User: The target is phosphoribosylanthranilate isomerase.

Target sequence: MNIDVFGVDRPVVGMVHLAPLPGSPRFAGNRDLIHNRAVHDAEALEAGGVDGVVVENFGDAPFYPDDVPKHVVAEMTTAVSAVADAVDLPVGVNVLRNDAEAALSVAAATGAAFVRVNVHTGARVTDQGVVEGRAQETMRLRERLDADVRVLADVDVKHSAPLGGEGFDPEVVAETVERGLADGVVVSGTGTGHAVDTDRLAAVARRSADLDVETPVFVGSGVTTETVADLLDVADGAIVGTALKRGGRTTYPVDEDRVADLVAAARRDD

Starting nanobody, numbered sequentially along the chain: DVQLQESGGGLVQAGGSLRLSCAASGSTGSFYSMGWWRQAPGKEREFVARIFKDGSTQLADSVKGRFTISIDSAENTLALQMNRLKPEDTAVYYCFAIKNRAYWGQGTQVTVSS

Backbone model:
């Protein structure tokens, strides 16, 4: 099963983790550096052979739980536009922690093809406190903008726990897709770079296969050159960040050779 | 606004050949990749082949050795040469092109009779 954004089976999607934006505590004082690093990373991802990229305000810790300020939306728009000009790949947007309306607005304005939303429906306890899904607003905004933008929703996003203390329930897939109208789902491990629970991934894939609507399942964390082929036997695609970075460190630049190695492993080209 | 128009589909006997073409209009530059997907009756869409702007190609295992993908620089069109066709190659073939998003053609029917 495929999402029609990437034009290939089992796409490998690379993360462009933005340097801290103006207004964040770690901002380095130079917008040109933000754009130059984003463009460099996107170009390295493309040259290494990924099938798409996601631009994310990863450097803006501590994150707003809900709406980001208007100046963040503006900065994200310029950064995503710079990436979209630099590469020909499909581009996605994620506005941390959970500003799906900002992400969708940026995507519509820049011609990006998809967004990633950490909490689309329900509510979770996170390192930003309680974060609530706003699917009703997100999906109505997509209609209002007449936006050709797909929504990929995390079903058990990293750095979070379910509100109410229950363990993982694969029925969250049906809630996210049938009630929330997401176009696909993302399954992650517990933190950035942490491996996904393979039993959980399989449960999500099985539940997704029972839905009446085609629902691709992506792996959203902990994908490495050594694991990608096996994960893609179960998942319909992979979103890869840390493993593609120099030294395997999330804040380091994308390493084109690491990208090429992971992509070759995903395609079983060796 | 990019539009893709496929041509060259039709009915052919098993063992025969067809050449599909895809003309892109509305483009303001080269695509990252172009290629073909197909969908047989009652089945999910499946990847067939793609060509990148550097000329490198990727083909599905089921068509390797039988299909060749190319760009016709004189006509600026994508082509899929399909040889030694089998009944299981019967499908609607869709052209796609990637430039910051995927664009899809309307599809062309290929029918391979036994």
């Amino acid at each position: 099963m495929n999402i029609d954004v990437f034009g290939v089976d089992r796409p490998v999607v690379g993360m462009v983790h933005l340097a801290p934006l103006p207004g964040s505590p770690r901002f380095a004082g130079n917008r040109d550096l933000i754009h130059n690093r984003a463009v460099h990373d996107a170009e390295a991802l493309e040259a290494g052979g990924v099938d798409g990229v996601v631009v994310e305000n990863f450097g803006d810790a501590p994150f707003y739980p809900d709406d980001v300020p208007k100046h963040v939306v503006a900065e994200m728009t310029t950064a995503v536009s710079a990436v979209a000009d630099a590469v020909d790949l499909p581009v996605g947007v994620n506005v941390l922690r959970n500003d799906a309306e900002a992400a969708l607005s940026v995507a519509a304005a820049t011609g990006a093809a998809f967004v990633r939303v950490n909490v689309h429906t329900g509510a979770r306890v996170t390192d930003q406190g309680v974060v609530e899904g706003r699917a009703q607003e997100t999906m109505r905004l997509r209609e209002r903008l007449d936006a050709d933008v797909r929504v990929l929703a995390d079903v058990d996003v990293k750095h979070s726990a379910p509100l109410g203390g229950e363990g993982f329930d694969p029925e969250v897939v049906a809630e996210t897709v049938e009630r929330g109208l997401a176009d696909g789902v993302v399954v992650s491990g517990t933190g950035t770079g942490h491996a996904v629970d393979t039993d959980r991934l399989a449960a999500v894939a099985r539940r997704s296969a029972d839905l009446d609507v085609e629902t691709p399942v992506f792996v959203g964390s902990g994908v490495t050159t050594e694991t990608v082929a096996d994960l893609l036997d179960v998942a319909d695609g992979a979103i890869v960040g840390t493993a593609l970075k120099r030294g395997g460190r999330t804040t380091y630049p994308v390493d084109e050779d690491r990208v090429a190695d992971l992509v070759a492993a995903a395609r079983r080209d060796d | 606004d990019v539009q893709l128009q496929e041509s060259g589909g039709g009915l052919v006997q098993a063992g025969g050949s067809l050449r599909l073409s895809c003309a892109a209009s509305g483009s303001t530059g080269s695509f990252y990749s172009m290629g073909w997907w197909r969908q047989a009756p009652g089945k999910e869409r499946e990847f067939v082949a793609r060509i990148f702007k550097d000329g490198s190609t990727q083909l599905a295992d089921s068509v390797k050795g039988r299909f060749t993908i190319s760009i016709d620089s004189a006509e600026n069109t994508l082509a899929l040469q399909m040889n030694r066709l089998k009944p299981e190659d019967t499908a609607v073939y869709y052209c796609f092109a990637i430039k910051n998003r995927a664009y899809w053609g309307q599809g062309t029917q290929v029918t391979v009779s036994s």

Expert: All structures and binding outcomes here are computational predictions, not laboratory measurements.

User: In the first trial, is Q58→W in the binder's CDR2 bad news for predicted binding?

Expert: Yes, it's bad news. Q58 only grazes target R267, and with tryptophan the binder has no reliable placement, so contacts cannot explain the drop. The starting design remains the baseline.

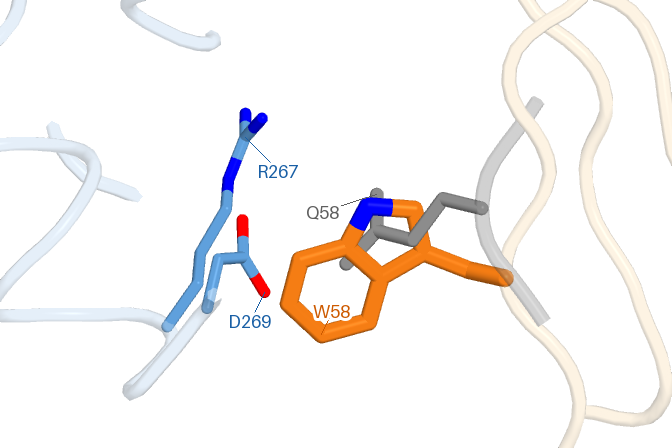
Q58→W near target R267 and D269, with the old side chain gray, the new one orange and target residues blue. In every panel, a dashed line is a polar contact in that particular model; the text follows the consensus of the predictions, so the two can differ.

User: Is F52→M, also in CDR2, predicted to harm or help the complex?

Expert: Help, and it joins the baseline. F52 just brushes target R267, while the more flexible methionine makes no lasting contact with the target. The contacts leave this gain unexplained.

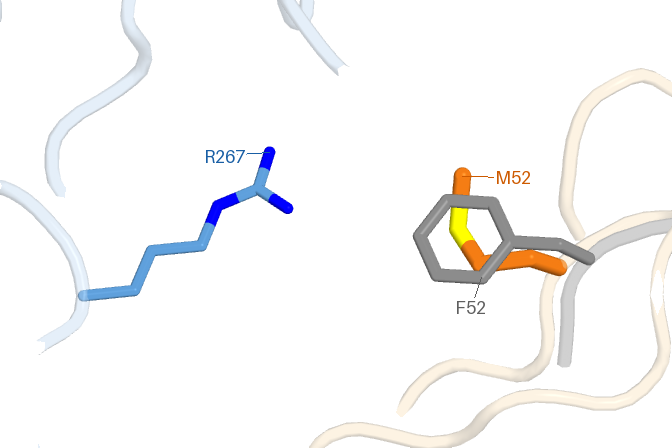
F52→M beside target R267.

User: Is the F96→D variant, in CDR3, predicted to bind worse than the baseline?

Expert: Yes, far worse. F96 rests against target G7, and with aspartate no dependable binding mode emerges. Glycine leaves its backbone exposed, which probably suits a flat ring better than a charge that needs water.

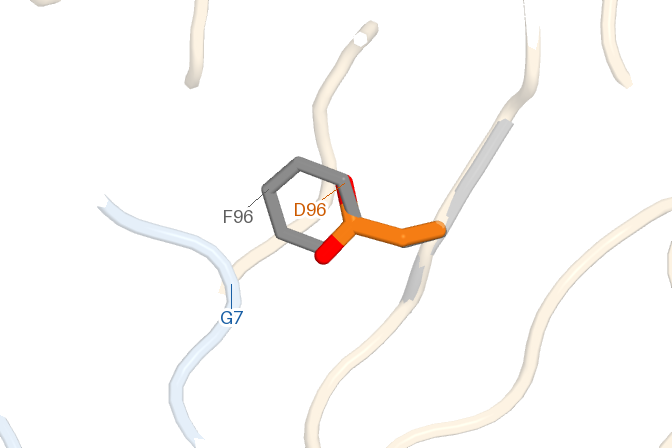
F96→D overlaid on the earlier design's pose, beside target G7.

User: After R101→Y in CDR3, is binding modelled as more or less avid?

Expert: Much less avid, it seems. R101 forms a salt bridge with target D148, hydrogen-bonds to the backbone of G111, A112 and D148, and leans on A113. Tyrosine retains only contact with D148, including a hydrogen bond. It apparently cannot replace arginine's charge and spread of donors.

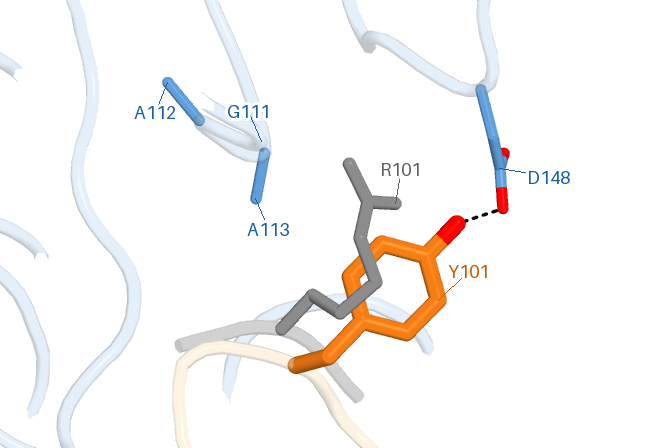
R101→Y among target G111, A112, A113 and D148.

User: Does S30→N in CDR1 spell trouble for predicted binding?

Expert: No, it's neither good nor bad, so the baseline keeps serine. Both small polar side chains merely skim target D88, suggesting little is at stake here.

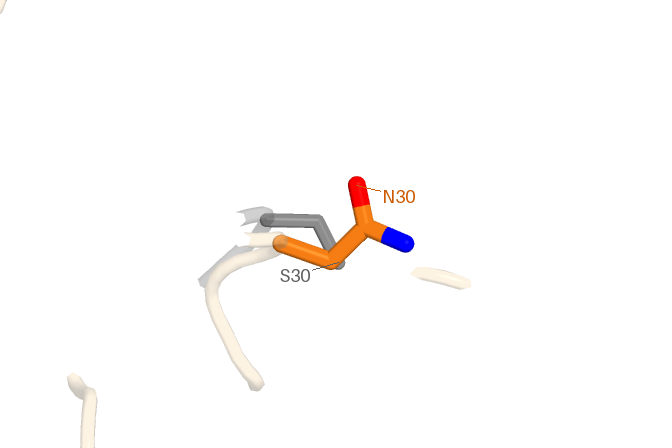
S30→N, with no target residue close enough to be drawn.

User: Is A102→L in CDR3 harmful or helpful to the modelled complex?

Expert: Helpful, so the baseline now carries both M52 and L102. Alanine touches target V5, while the larger leucine reaches D4 as well. Elsewhere, binder K53 gains a salt bridge to target E46 and binder W104 a hydrogen bond to D4, though binder N100 loses its bond to A84's backbone. Broader packing and the new polar contacts plausibly outweigh that loss.

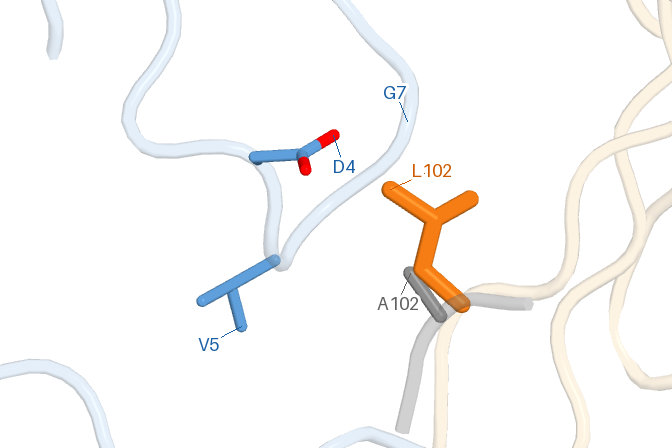
A102→L beside target D4, V5 and G7.

User: Is the Y32→R variant, in CDR1, a weaker predicted binder than the baseline?

Expert: Yes, much weaker. Y32 nestles against target E46, D88 and L89 and hydrogen-bonds to V50's backbone. With arginine, the binder cannot be placed with confidence. Despite the nearby acids, positive charge seems a poor substitute for the ring and hydroxyl.

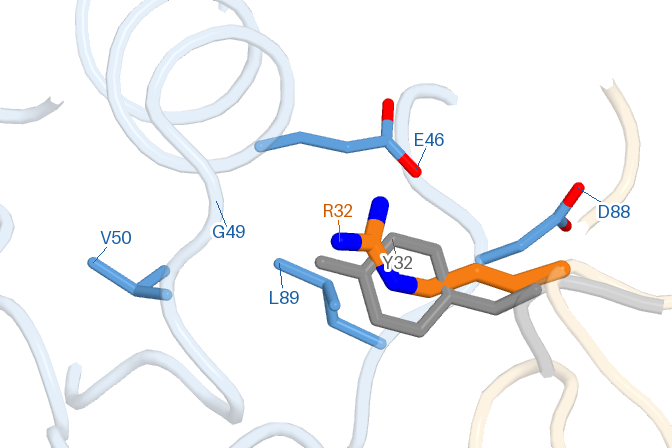
Y32→R among target E46, G49, V50, D88 and L89.

User: With R50→Y in CDR2, does predicted avidity rise or fall?

Expert: It falls sharply. R50 lies against target V8 and forms a salt bridge with D51, although it sits near the like-charged R267. The tyrosine variant has no trustworthy pose, perhaps because it cannot make that bridge.

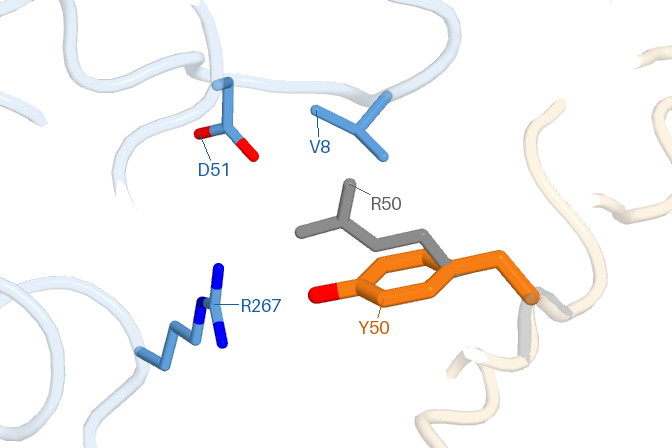
R50→Y overlaid on the earlier design's pose, near target V8, D51 and R267.

User: Is N100→K in CDR3 bad news for computed binding?

Expert: No, neither good nor bad, and asparagine stays. N100 hydrogen-bonds to the backbone of target V87 and L89. Lysine bonds to that of A84 and V87 and adds a salt bridge to D88. Both sit against D88 and pair with it backbone to backbone, so this looks like an even trade between polar donors.

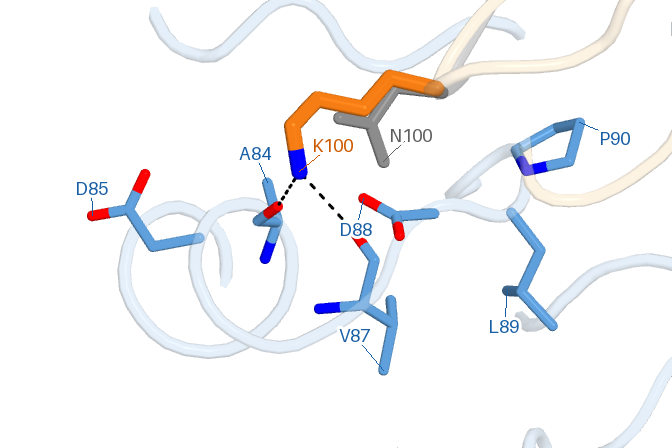
N100→K near target A84, V87, D88 and L89.

User: Is N100→F predicted to be harmful or helpful?

Expert: Very harmful. Phenylalanine keeps the backbone pairing with target D88 and settles against A84, V91 and G111, but loses the bonds to V87 and L89. Binder W37 and R45 gain contact with target I3, and K99 with D88, while R101 loses packing against D148 and L102 against V5. The site probably needs a side-chain donor, which asparagine and lysine both supply.

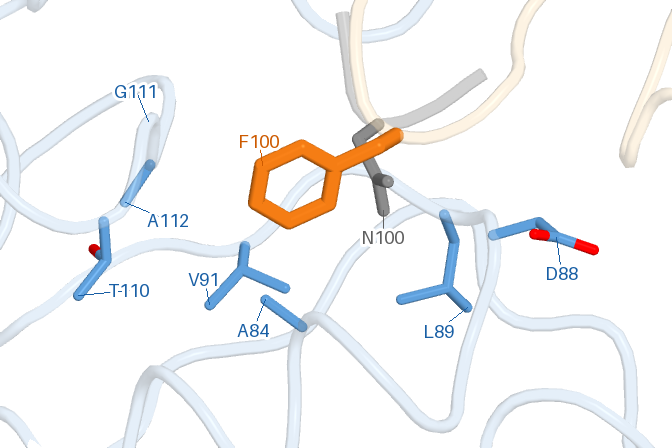
N100→F near target A84, D88, V91 and G111.

User: Does the R50→M variant bind worse than the baseline in the predictions?

Expert: Yes, far worse, and no convincing pose is found. Methionine could in principle imitate arginine's hydrocarbon stem against target V8, but like tyrosine it offers D51 no counter-charge.

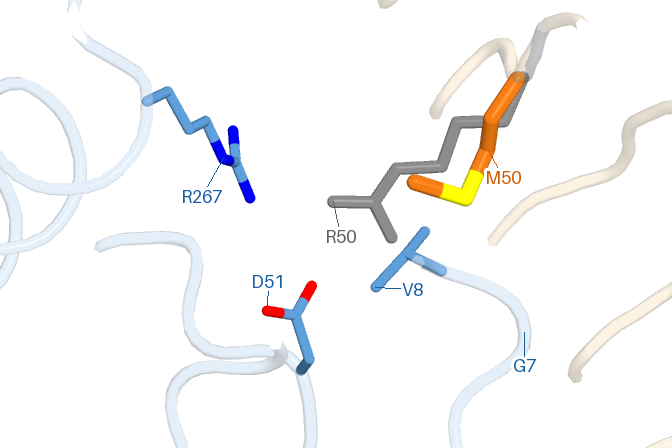
R50→M overlaid on the earlier design's pose, near target V8, D51 and R267.

User: After Q58→F, is the binder expected to hold the target more or less avidly?

Expert: Far less avidly, it seems. In the current baseline Q58 rests on target R267, whereas phenylalanine finds no stable partner. Binder F47 and R50 lose contact with target V8, and F96 with G7, although W37 picks up I3 and N100 picks up A84. Together with the tryptophan result, this suggests that a bulky ring here unsettles the interface.

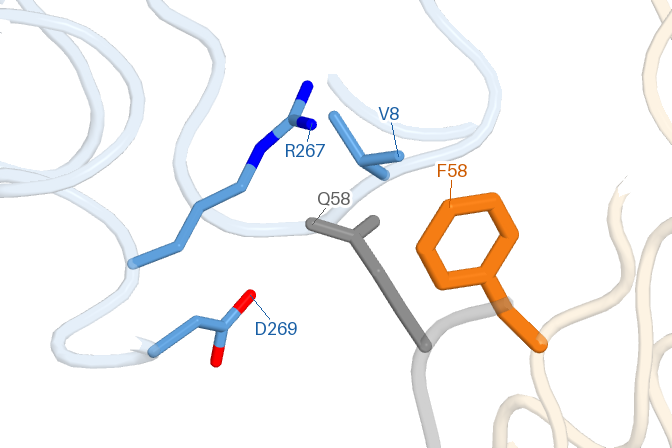
Q58→F near target V8, R267 and D269.

User: Is Y32→P bad news for the modelled binding?

Expert: Yes, very bad news. Proline touches only target D88, giving up E46, L89 and the hydrogen bond to V50. Binder K53 also loses its bridge to E46 and R101 its contact with A113, while N100 regains its bond to A84. As with arginine, the missing ring and hydroxyl are a likely cause, and proline may also constrain the loop.

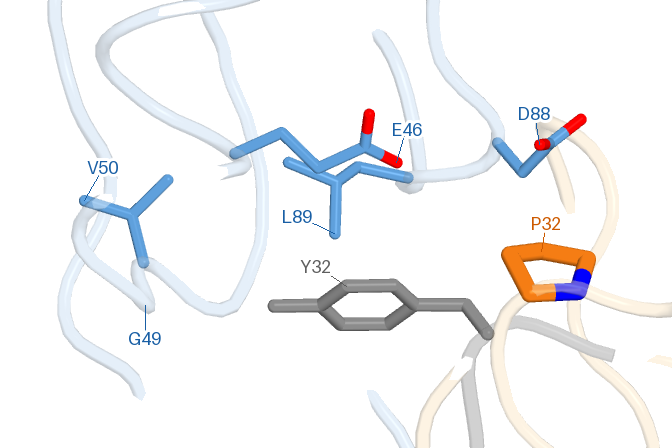
Y32→P among target E46, V50, D88 and L89.

User: Does R50→Q harm or help the predicted complex?

Expert: It harms it greatly, leaving the binder's placement uncertain. Glutamine can donate hydrogen bonds, but it is shorter and neutral. Every replacement tried here removes the charge facing target D51, which suggests that this salt bridge outweighs any repulsion from R267.

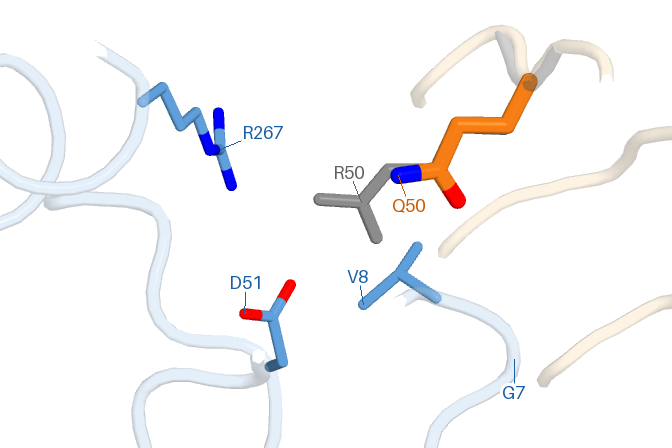
R50→Q overlaid on the earlier design's pose, near target V8, D51 and R267.

User: Which design comes out best, and what does this target want from a binder?

Expert: The best carries the mutations F52→M and A102→L. It is predicted to bind far better than the start, with moderate confidence in the interface.

Final sequence: DVQLQESGGGLVQAGGSLRLSCAASGSTGSFYSMGWWRQAPGKEREFVARIMKDGSTQLADSVKGRFTISIDSAENTLALQMNRLKPEDTAVYYCFAIKNRLYWGQGTQVTVSS

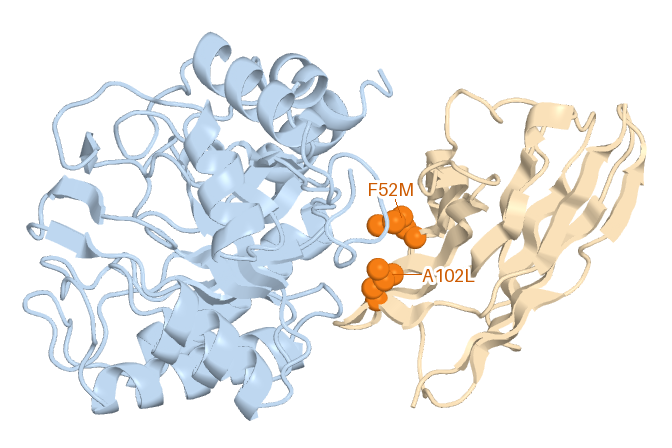
The final complex, with the target pale blue, the binder pale orange and the side chains changed by F52→M and A102→L as orange spheres.

The predictions favor arginine at binder positions 50 and 101, paired with target D51 and D148. They favor tyrosine at 32 against E46, D88 and L89, and a polar donor, asparagine or lysine, at 100 for the backbone around V87.

Along the target's N-terminal loop, they favor phenylalanine at binder 96 over G7 and leucine at 102 against D4 and V5. Binder W37, K53, I98 and W104 also make contacts, but no trial tests them. Methionine is preferred to phenylalanine at 52 for unclear reasons, and 30 accepts serine or asparagine.

The predictions argue against neutral residues at 50, tyrosine at 101, aspartate at 96, arginine or proline at 32, and aromatic rings at 58 or 100.